The target is a bacterial FeoA-like domain, from a family of small proteins associated with ferrous iron transport. Its binding site combines a helical face with neighboring strands and loops. The binder is a 125-residue nanobody, numbered sequentially along its chain rather than by an antibody convention.

Target sequence: MKTLKDCQKSQKVRVVKLHAPKELKQRLISFGIMKDTILQVMEYAPAKSTIKIKIGKMSLALRAKEAEFIEVELI

Starting nanobody: QVQLVESGGGLVQTGGSLRLSCAASGRTFSIYNMGWFRQAPGKEREFVSSIFVSNGDTFYANSVKGRFTISRDNAKNTVYLQMNSLKAEDTAVYYCAAIEARRIGGYPELSPIYWGQGTQVTVSS

Co-folded model of the target and the binder:
Amino acid sequence: MKTLKDCQKSQKVRVVKLHAPKELKQRLISFGIMKDTILQVMEYAPAKSTIKIKIGKMSLALRAKEAEFIEVELI
Amino acid sequence: QVQLVESGGGLVQTGGSLRLSCAASGRTFSIYNMGWFRQAPGKEREFVSSIFVSNGDTFYANSVKGRFTISRDNAKNTVYLQMNSLKAEDTAVYYCAAIEARRIGGYPELSPIYWGQGTQVTVSS
Repeated sequence: MKTLKDCQKSQKVRVVKLHAPKELKQRLISFGIMKDTILQVMEYAPAKSTIKIKIGKMSLALRAKEAEFIEVELI
Repeated sequence: QVQLVESGGGLVQTGGSLRLSCAASGRTFSIYNMGWFRQAPGKEREFVSSIFVSNGDTFYANSVKGRFTISRDNAKNTVYLQMNSLKAEDTAVYYCAAIEARRIGGYPELSPIYWGQGTQVTVSS
């Protein structure tokens, strides 16, 4: 299973499934992260503790432990 | 913390329209991304729509795209959900949600959701 945490800078991915607990899943969805959403990895903080992504025109910072729940496929 | 009060729910015929309102108080409205969720009997609460504080970007569940419109009025500390072409499947308790627009490294980050009490929407044929 490939997660958003496993992606490299500049990669574009499609969300396949959210494996997050209910509360975290709702927060992700409220930011537009759901099945078939296209994300682009913009950069990583040191030690990949934080992943900055782009969703359409919006940018969002995710903690690595949040990103590991987001199953993706490269596009 | 933020207090959210929904209004505008009620009974409406299939094909009809309703406008929901959510008034926010207690904290500055401008620090919250806002959204709507709904919960039908026997189902989990599901995402409907959201609108972002920083740029006004909006998101919609596929089941409501083209029929529902979210908007916000910062002067009135209020978010709205205009619901058109209503279907029986839209029957649910609708909850307003507030998500603090926290930042990490100059970017928005996920934050806990604060919920309103909910307002009932019933769509009958």

At the start, the nanobody's framework residues Phe37, Phe47 and Trp115 rest against the target stretch from Gln26 to Met34. CDR2 covers target Phe31 and Met58, while CDR3 reaches from the helix carrying target Arg27 to the strand carrying Ala61 and Arg63.

Each mutant is built on the best design so far, called the template, and compared with it. All structures and outcomes here are computed predictions of the interface, and none is a laboratory measurement.

## Mutant 1: positions 33, 108 and 113

The mutations are Asn33→Gln/Pro108→Val/Ile113→Leu. In the template, Asn33 grazes target Phe31, Pro108 shares a backbone hydrogen bond with target Ala61, and Ile113 rests on target Gln26 and Arg27.

This mutant is a poorer predicted binder, so the template stays. It cannot be placed reliably on the target, and the loss cannot be traced to any one mutation.

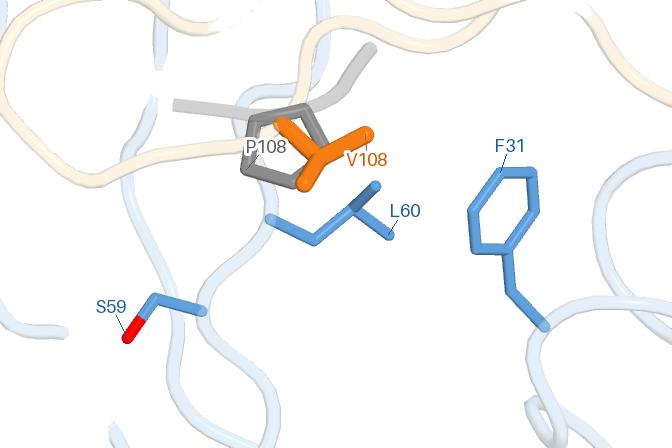
Pro108→Val near target Phe31, Ser59 and Leu60, with the old side chain gray, the new one orange and target residues blue. Throughout, dashed lines are the polar contacts of just the one model drawn; the text counts only contacts that most of the models share.

## Mutant 2: position 108

Pro108→Phe alone replaces the CDR3 proline whose backbone bonds to target Ala61.

The result is a better predicted binder and becomes the template. Phe108 keeps that bond, adds a backbone bond to target Ser59, and lies against target Phe31, Met58 and Leu60. Unlike proline, phenylalanine has a backbone NH to offer a strand. Better strand pairing and hydrophobic contact probably outweigh the loss of the salt bridge between binder Glu109 and target Arg63.

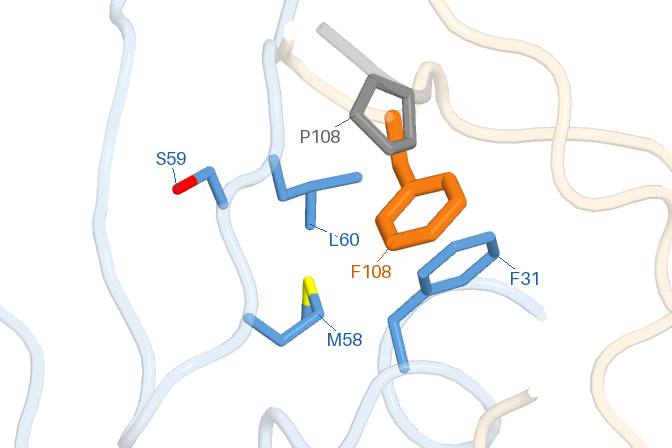
Pro108→Phe with target Phe31, Met58, Ser59 and Leu60.

## Mutant 3: positions 50, 107 and 109

Next comes Ser50→Ile/Tyr107→Asp/Glu109→Asn. Tyr107 lies across target Lys52, Ser59, Leu60 and Ala61. Ser50 only brushes target Ser30, and Glu109 is in light contact with target Phe31, Leu60 and Ala61.

A far poorer predicted binder results, with no dependable binding geometry, and it is discarded. Trading a broad aromatic ring for a short acid is a plausible cause, as is crowding at position 50, but neither is isolated.

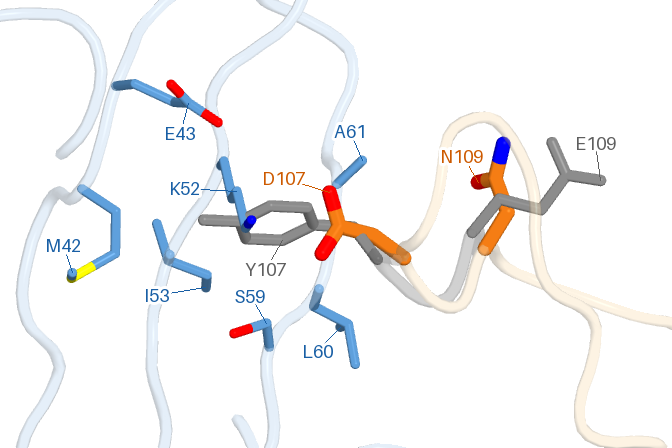
Tyr107→Asp/Glu109→Asn with target residues including Glu43, Lys52, Ser59, Leu60 and Ala61.

## Mutant 4: position 59

Phe59→Tyr adds a hydroxyl to a CDR2 ring that sits against target Gly32 and Ile55.

The mutant is a poorer predicted binder and is set aside. Tyr59 only skims target Ile55 and Met58, and binder Phe108 loses its contact with target Phe31. The polar hydroxyl may fit badly in these largely nonpolar surroundings and displace the ring.

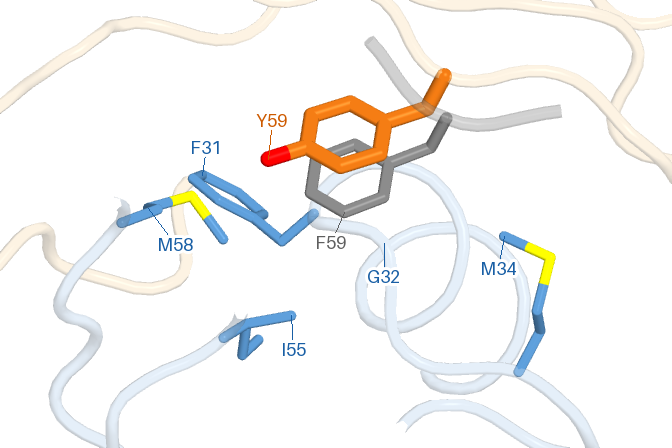
Phe59→Tyr with target Phe31, Gly32, Met34, Ile55 and Met58.

## Mutant 5: position 112

Pro112→Lys changes a CDR3 residue that makes only glancing contact with target Arg27.

It is neither a better nor a poorer predicted binder, and the template keeps proline. Lys112 is just as peripheral, which may explain the lack of effect. Binder Phe37 loses contact with target Ser30, and binder Tyr107 with target Ala61, at no evident cost.

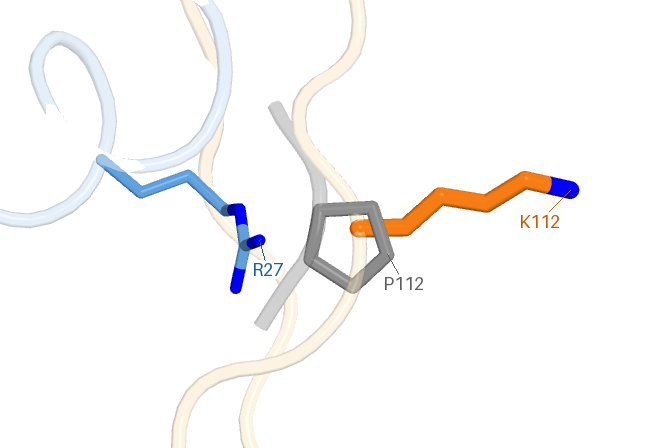
Pro112→Lys beside target Arg27.

## Mutant 6: position 113

Ile113→Tyr puts an aromatic ring where isoleucine meets target Gln26 and Arg27.

This is a far poorer predicted binder, and Ile113 stays. No trustworthy complex emerges, so there are no new contacts to read. The ring is probably too bulky for the space against the helix.

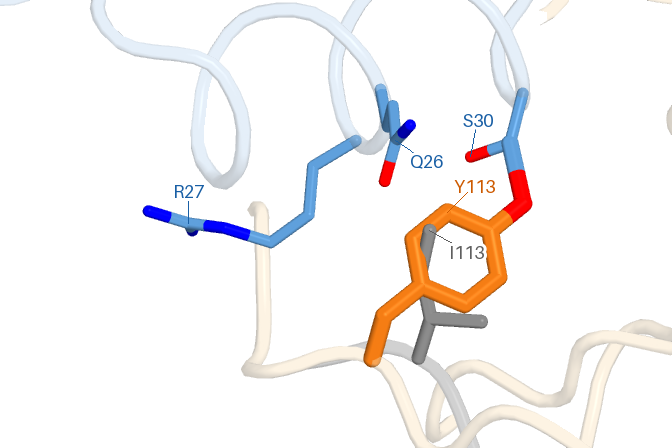
Ile113→Tyr with target Gln26, Arg27 and Ser30.

## Mutant 7: positions 99 and 109

In Ile99→Val/Glu109→Leu, the isoleucine being replaced contacts target Ser30 and Phe31. The glutamate lightly touches target Phe31, Leu60 and Ala61.

Together the mutations give a better predicted binder, and both are carried forward. Val99 retains only target Phe31, Leu109 stays in light contact, and binder Tyr107 loses target Ala61. These contacts do not explain the gain. Removing a charge that no longer has a salt bridge may help.

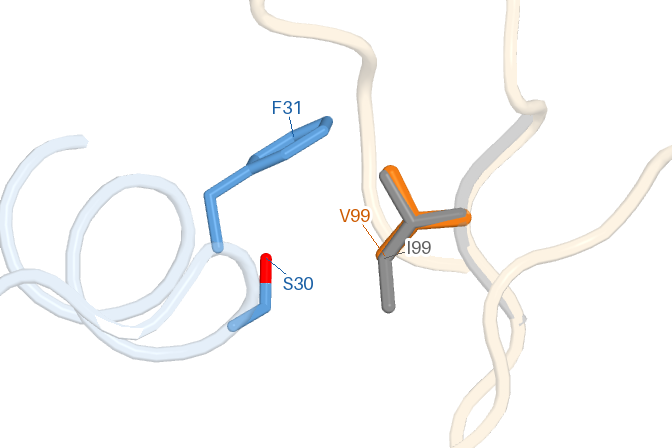
Ile99→Val with target Ser30 and Phe31.

## Mutant 8: position 113

Ile113→Met swaps the branched side chain against target Gln26 and Arg27 for a longer, flexible one.

The mutant is a poorer predicted binder and is not kept. Met113 touches the same residues, and binder Phe52 even gains target Ser30, so the contacts leave the decline unexplained.

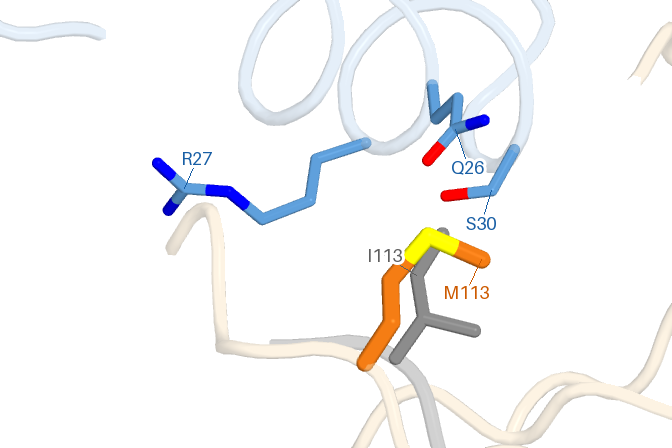
Ile113→Met with target Gln26, Arg27 and Ser30.

## Mutant 9: positions 32, 33 and 111

Tyr32→Ala/Asn33→Thr/Ser111→Glu alters both CDR1 and CDR3. Tyr32 has no consistent target partner, Asn33 grazes target Phe31, and Ser111 brushes target Arg27 and Phe31.

Here we get a better predicted binder, which becomes the template. Glu111 forms a salt bridge with target Arg63, while Ala32, Thr33 and binder Phe59 settle against target Phe31. Binder Phe108 gives up target Phe31 and Met58, and binder Leu110 loses target Glu66. The charge pair and the closer fit of CDR1 could each contribute.

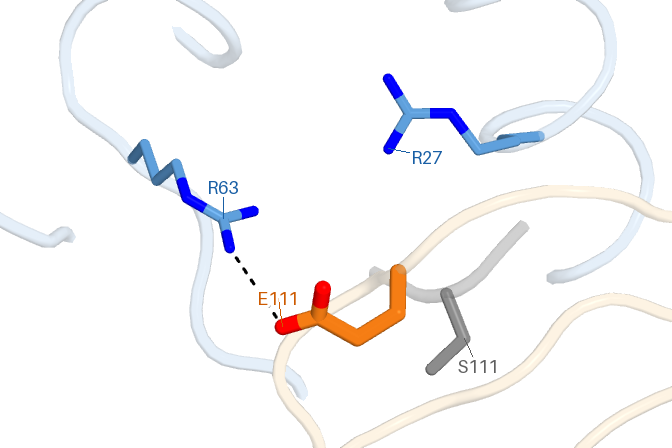
Ser111→Glu with target Arg27 and Arg63.

## Mutant 10: position 113

Ile113→Met is now made in the updated template, where the isoleucine rests on target Glu23 and Arg27.

The mutant is a comparable predicted binder, so isoleucine remains. Met113 contacts target Gln26 and Arg27. Its cost seems to depend on the surrounding residues, but it offers no advantage in either template.

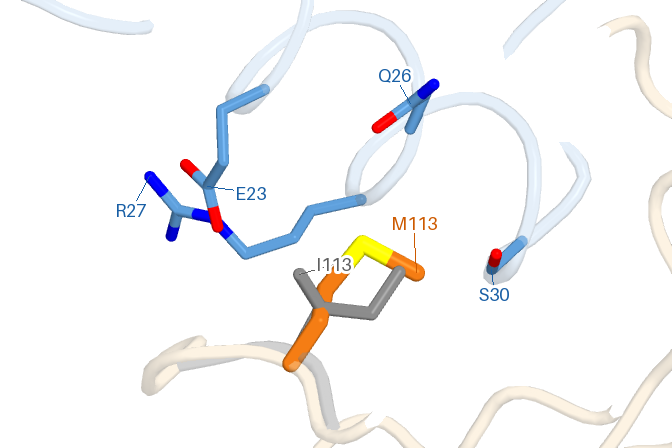
Ile113→Met with target Glu23, Gln26, Arg27 and Ser30.

## Mutant 11: position 108

Phe108→Pro restores the starting residue. At this stage Phe108 makes backbone hydrogen bonds with target Ser59 and Ala61.

The reversion is a poorer predicted binder and is dropped. Pro108 touches target Ser59 and Leu60 and keeps the Ala61 bond, and binder Leu109 gains target Leu62, but the Ser59 bond disappears. As in mutant 2, proline's missing NH and constrained backbone probably suit this strand less well.

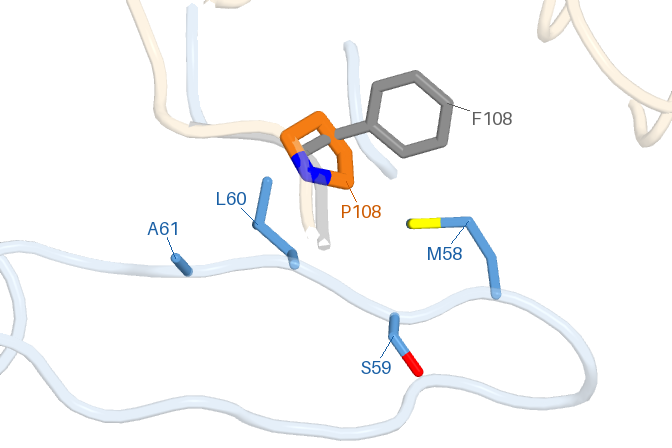
Phe108→Pro with target Met58, Ser59, Leu60 and Ala61.

## Mutant 12: positions 59, 99 and 102

The mutations are Phe59→Asn/Val99→Leu/Arg102→His. Phe59 covers target Phe31 and Gly32, Val99 contacts target Arg27 and Phe31, and Arg102 sits near the like charge of target Arg63.

The combination is a poorer predicted binder, leaving the template unchanged. His102 has no steady partner and Leu99 adds target Ser30, but Asn59 leaves Phe31 and Gly32 for target Met34. Binder Ala32 also loses Phe31. Reduced cover of that ring may outweigh the relief of charge repulsion.

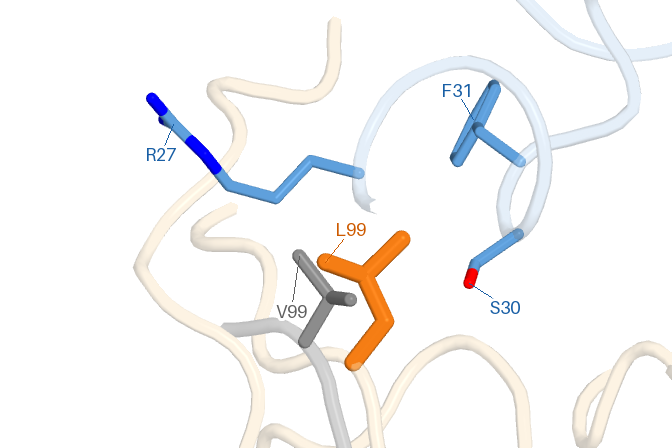
Val99→Leu with target Arg27, Ser30 and Phe31.

## Mutant 13: position 112

Pro112→Lys is made in the current template, where the proline just reaches target Glu23 and Arg27.

This time it gives a better predicted binder, and lysine is adopted. Lys112 itself still only grazes target Arg27, but binder Glu111 gains a hydrogen bond to that arginine involving the backbone. Removing proline may let the loop adjust around Glu111, which was still serine in mutant 5.

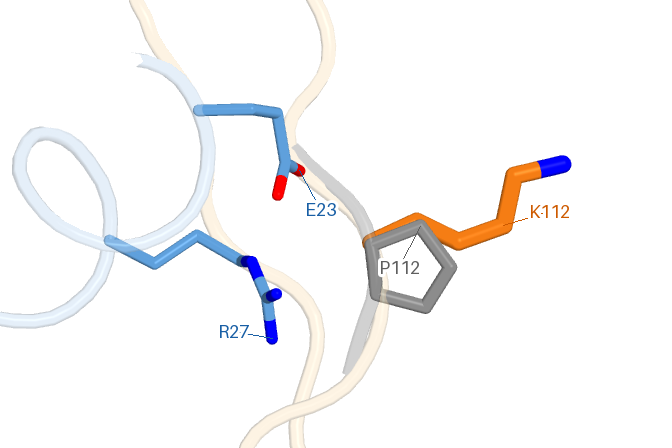
Pro112→Lys with target Glu23 and Arg27.

## Mutant 14: positions 50, 108 and 109

In Ser50→Glu/Phe108→Val/Leu109→Pro, each original residue has a clear partner. Ser50 hydrogen-bonds to the backbone of target Ser30, Phe108 pairs with the backbone of target Ser59 and Ala61, and Leu109 lies against target Ala61 and Arg63.

The mutant is a far poorer predicted binder and is abandoned. Its position on the target is unresolved. Glutamate may be too large for position 50, and proline may distort the strand pairing, although the effects cannot be separated.

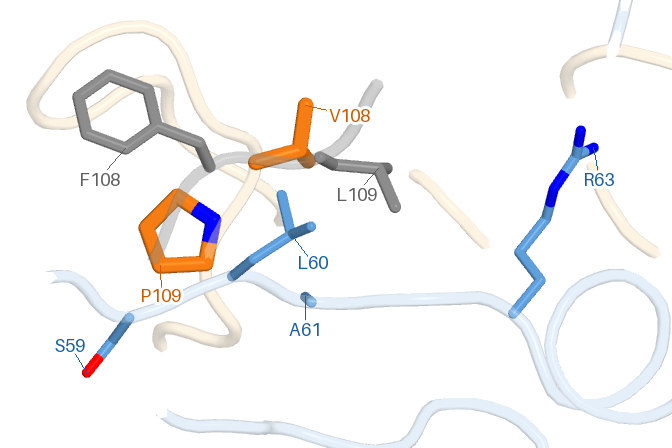
Phe108→Val/Leu109→Pro with target Ser59, Leu60, Ala61 and Arg63.

## Mutant 15: positions 33, 57 and 109

Thr33→Gln/Asp57→Thr/Leu109→Ile changes a residue in each CDR. Thr33 rests on target Phe31, Asp57 brushes target Lys57, and Leu109 contacts target Ala61 and Arg63.

What results is a far poorer predicted binder, so the template stands. Gln33 gains a hydrogen bond to the backbone of target Ser30, but binder Ala32 loses target Phe31. Thr57 has no steady contact, and Ile109 only skims leucine's former partners. These losses may add up, though they do not clearly account for so large a drop.

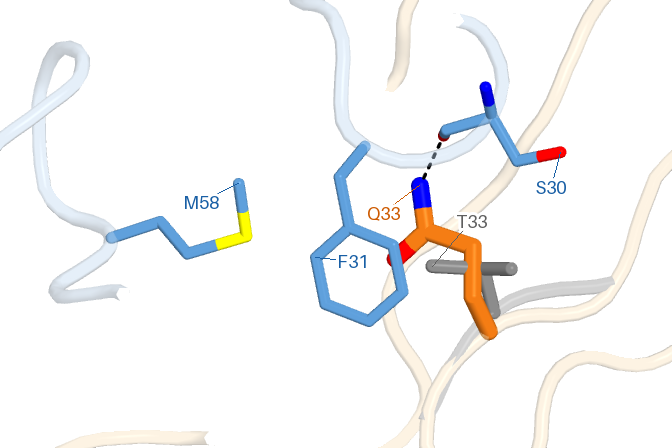
Thr33→Gln with target Ser30, Phe31 and Met58.

## Mutant 16: positions 108, 109 and 110

Phe108→Ile/Leu109→Phe/Leu110→Met rewrites a stretch of CDR3. Phe108 bonds to the backbone of target Ser59 and Ala61, and Leu109 contacts target Ala61 and Arg63. Leu110 nestles among target Arg27, Leu28, Phe31 and Leu60, with a backbone hydrogen bond to target Arg63.

This mutant is a better predicted binder and becomes the template. Met110 preserves leucine's contacts, and Phe109 extends to target Thr50. Binder Tyr107 leaves target Ser59 and Leu60 for Thr50 and Glu43, hydrogen-bonding to the latter. Binder Arg102 is no longer close to target Arg63. Ile108 keeps only the Ala61 bond, so wider coverage of the strands and less repulsion may make up for losing the Ser59 bond.

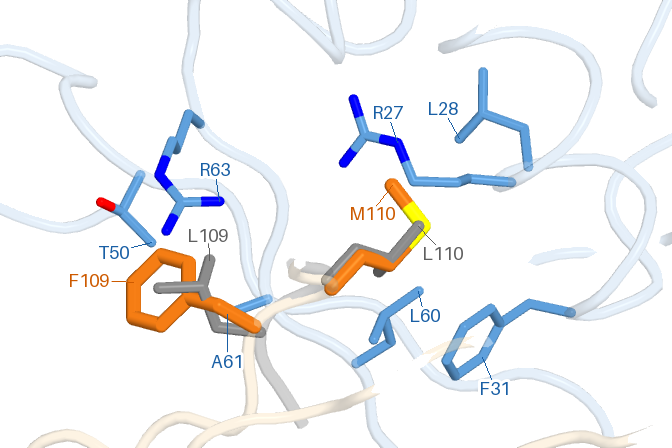
Leu109→Phe/Leu110→Met with target Arg27, Leu28, Phe31, Thr50, Leu60, Ala61 and Arg63.

## The resulting design

Mutant 16 is the best design overall. It is a far better predicted binder than the starting nanobody, and its interface is modelled with confidence. It carries Tyr32→Ala/Asn33→Thr/Ile99→Val/Pro108→Ile/Glu109→Phe/Leu110→Met/Ser111→Glu/Pro112→Lys.

Final nanobody: QVQLVESGGGLVQTGGSLRLSCAASGRTFSIATMGWFRQAPGKEREFVSSIFVSNGDTFYANSVKGRFTISRDNAKNTVYLQMNSLKAEDTAVYYCAAVEARRIGGYIFMEKIYWGQGTQVTVSS

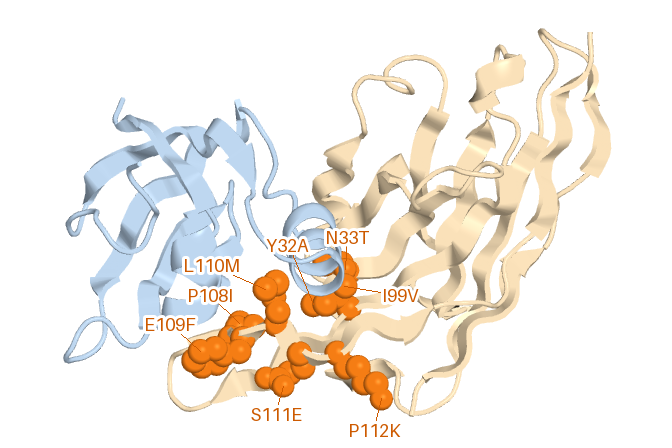
The whole final complex, with the target pale blue, the binder pale orange and the side chains that differ from the start as orange spheres.

## What the target wants

The predictions favor a close, mostly nonpolar enclosure of target Phe31. The binder supplies small residues at 32 and 33, phenylalanines at 52 and 59, valine at 99, and leucine or methionine at 110. Binder Ser50 bonds to the backbone of target Ser30, and framework residues Phe37, Phe47 and Trp115 support the same helical region.

Along the strands, the predictions favor tyrosine at binder position 107, phenylalanine or isoleucine at 108 with a backbone bond to target Ala61, and a large hydrophobic residue at 109. Glutamate at 111 complements target Arg63, and with it present, lysine is preferred to proline at 112. Several of these choices arrived in groups, so their individual value is uncertain.

The clearest things to avoid are proline at binder position 108 and tyrosine at 59 or 113, where phenylalanine and isoleucine respectively fare best. Larger residues at 50, glutamine at 33, aspartate at 107, valine at 108 and proline at 109 appear only in poorer predicted binders, but always alongside other mutations, so the evidence against them is weaker.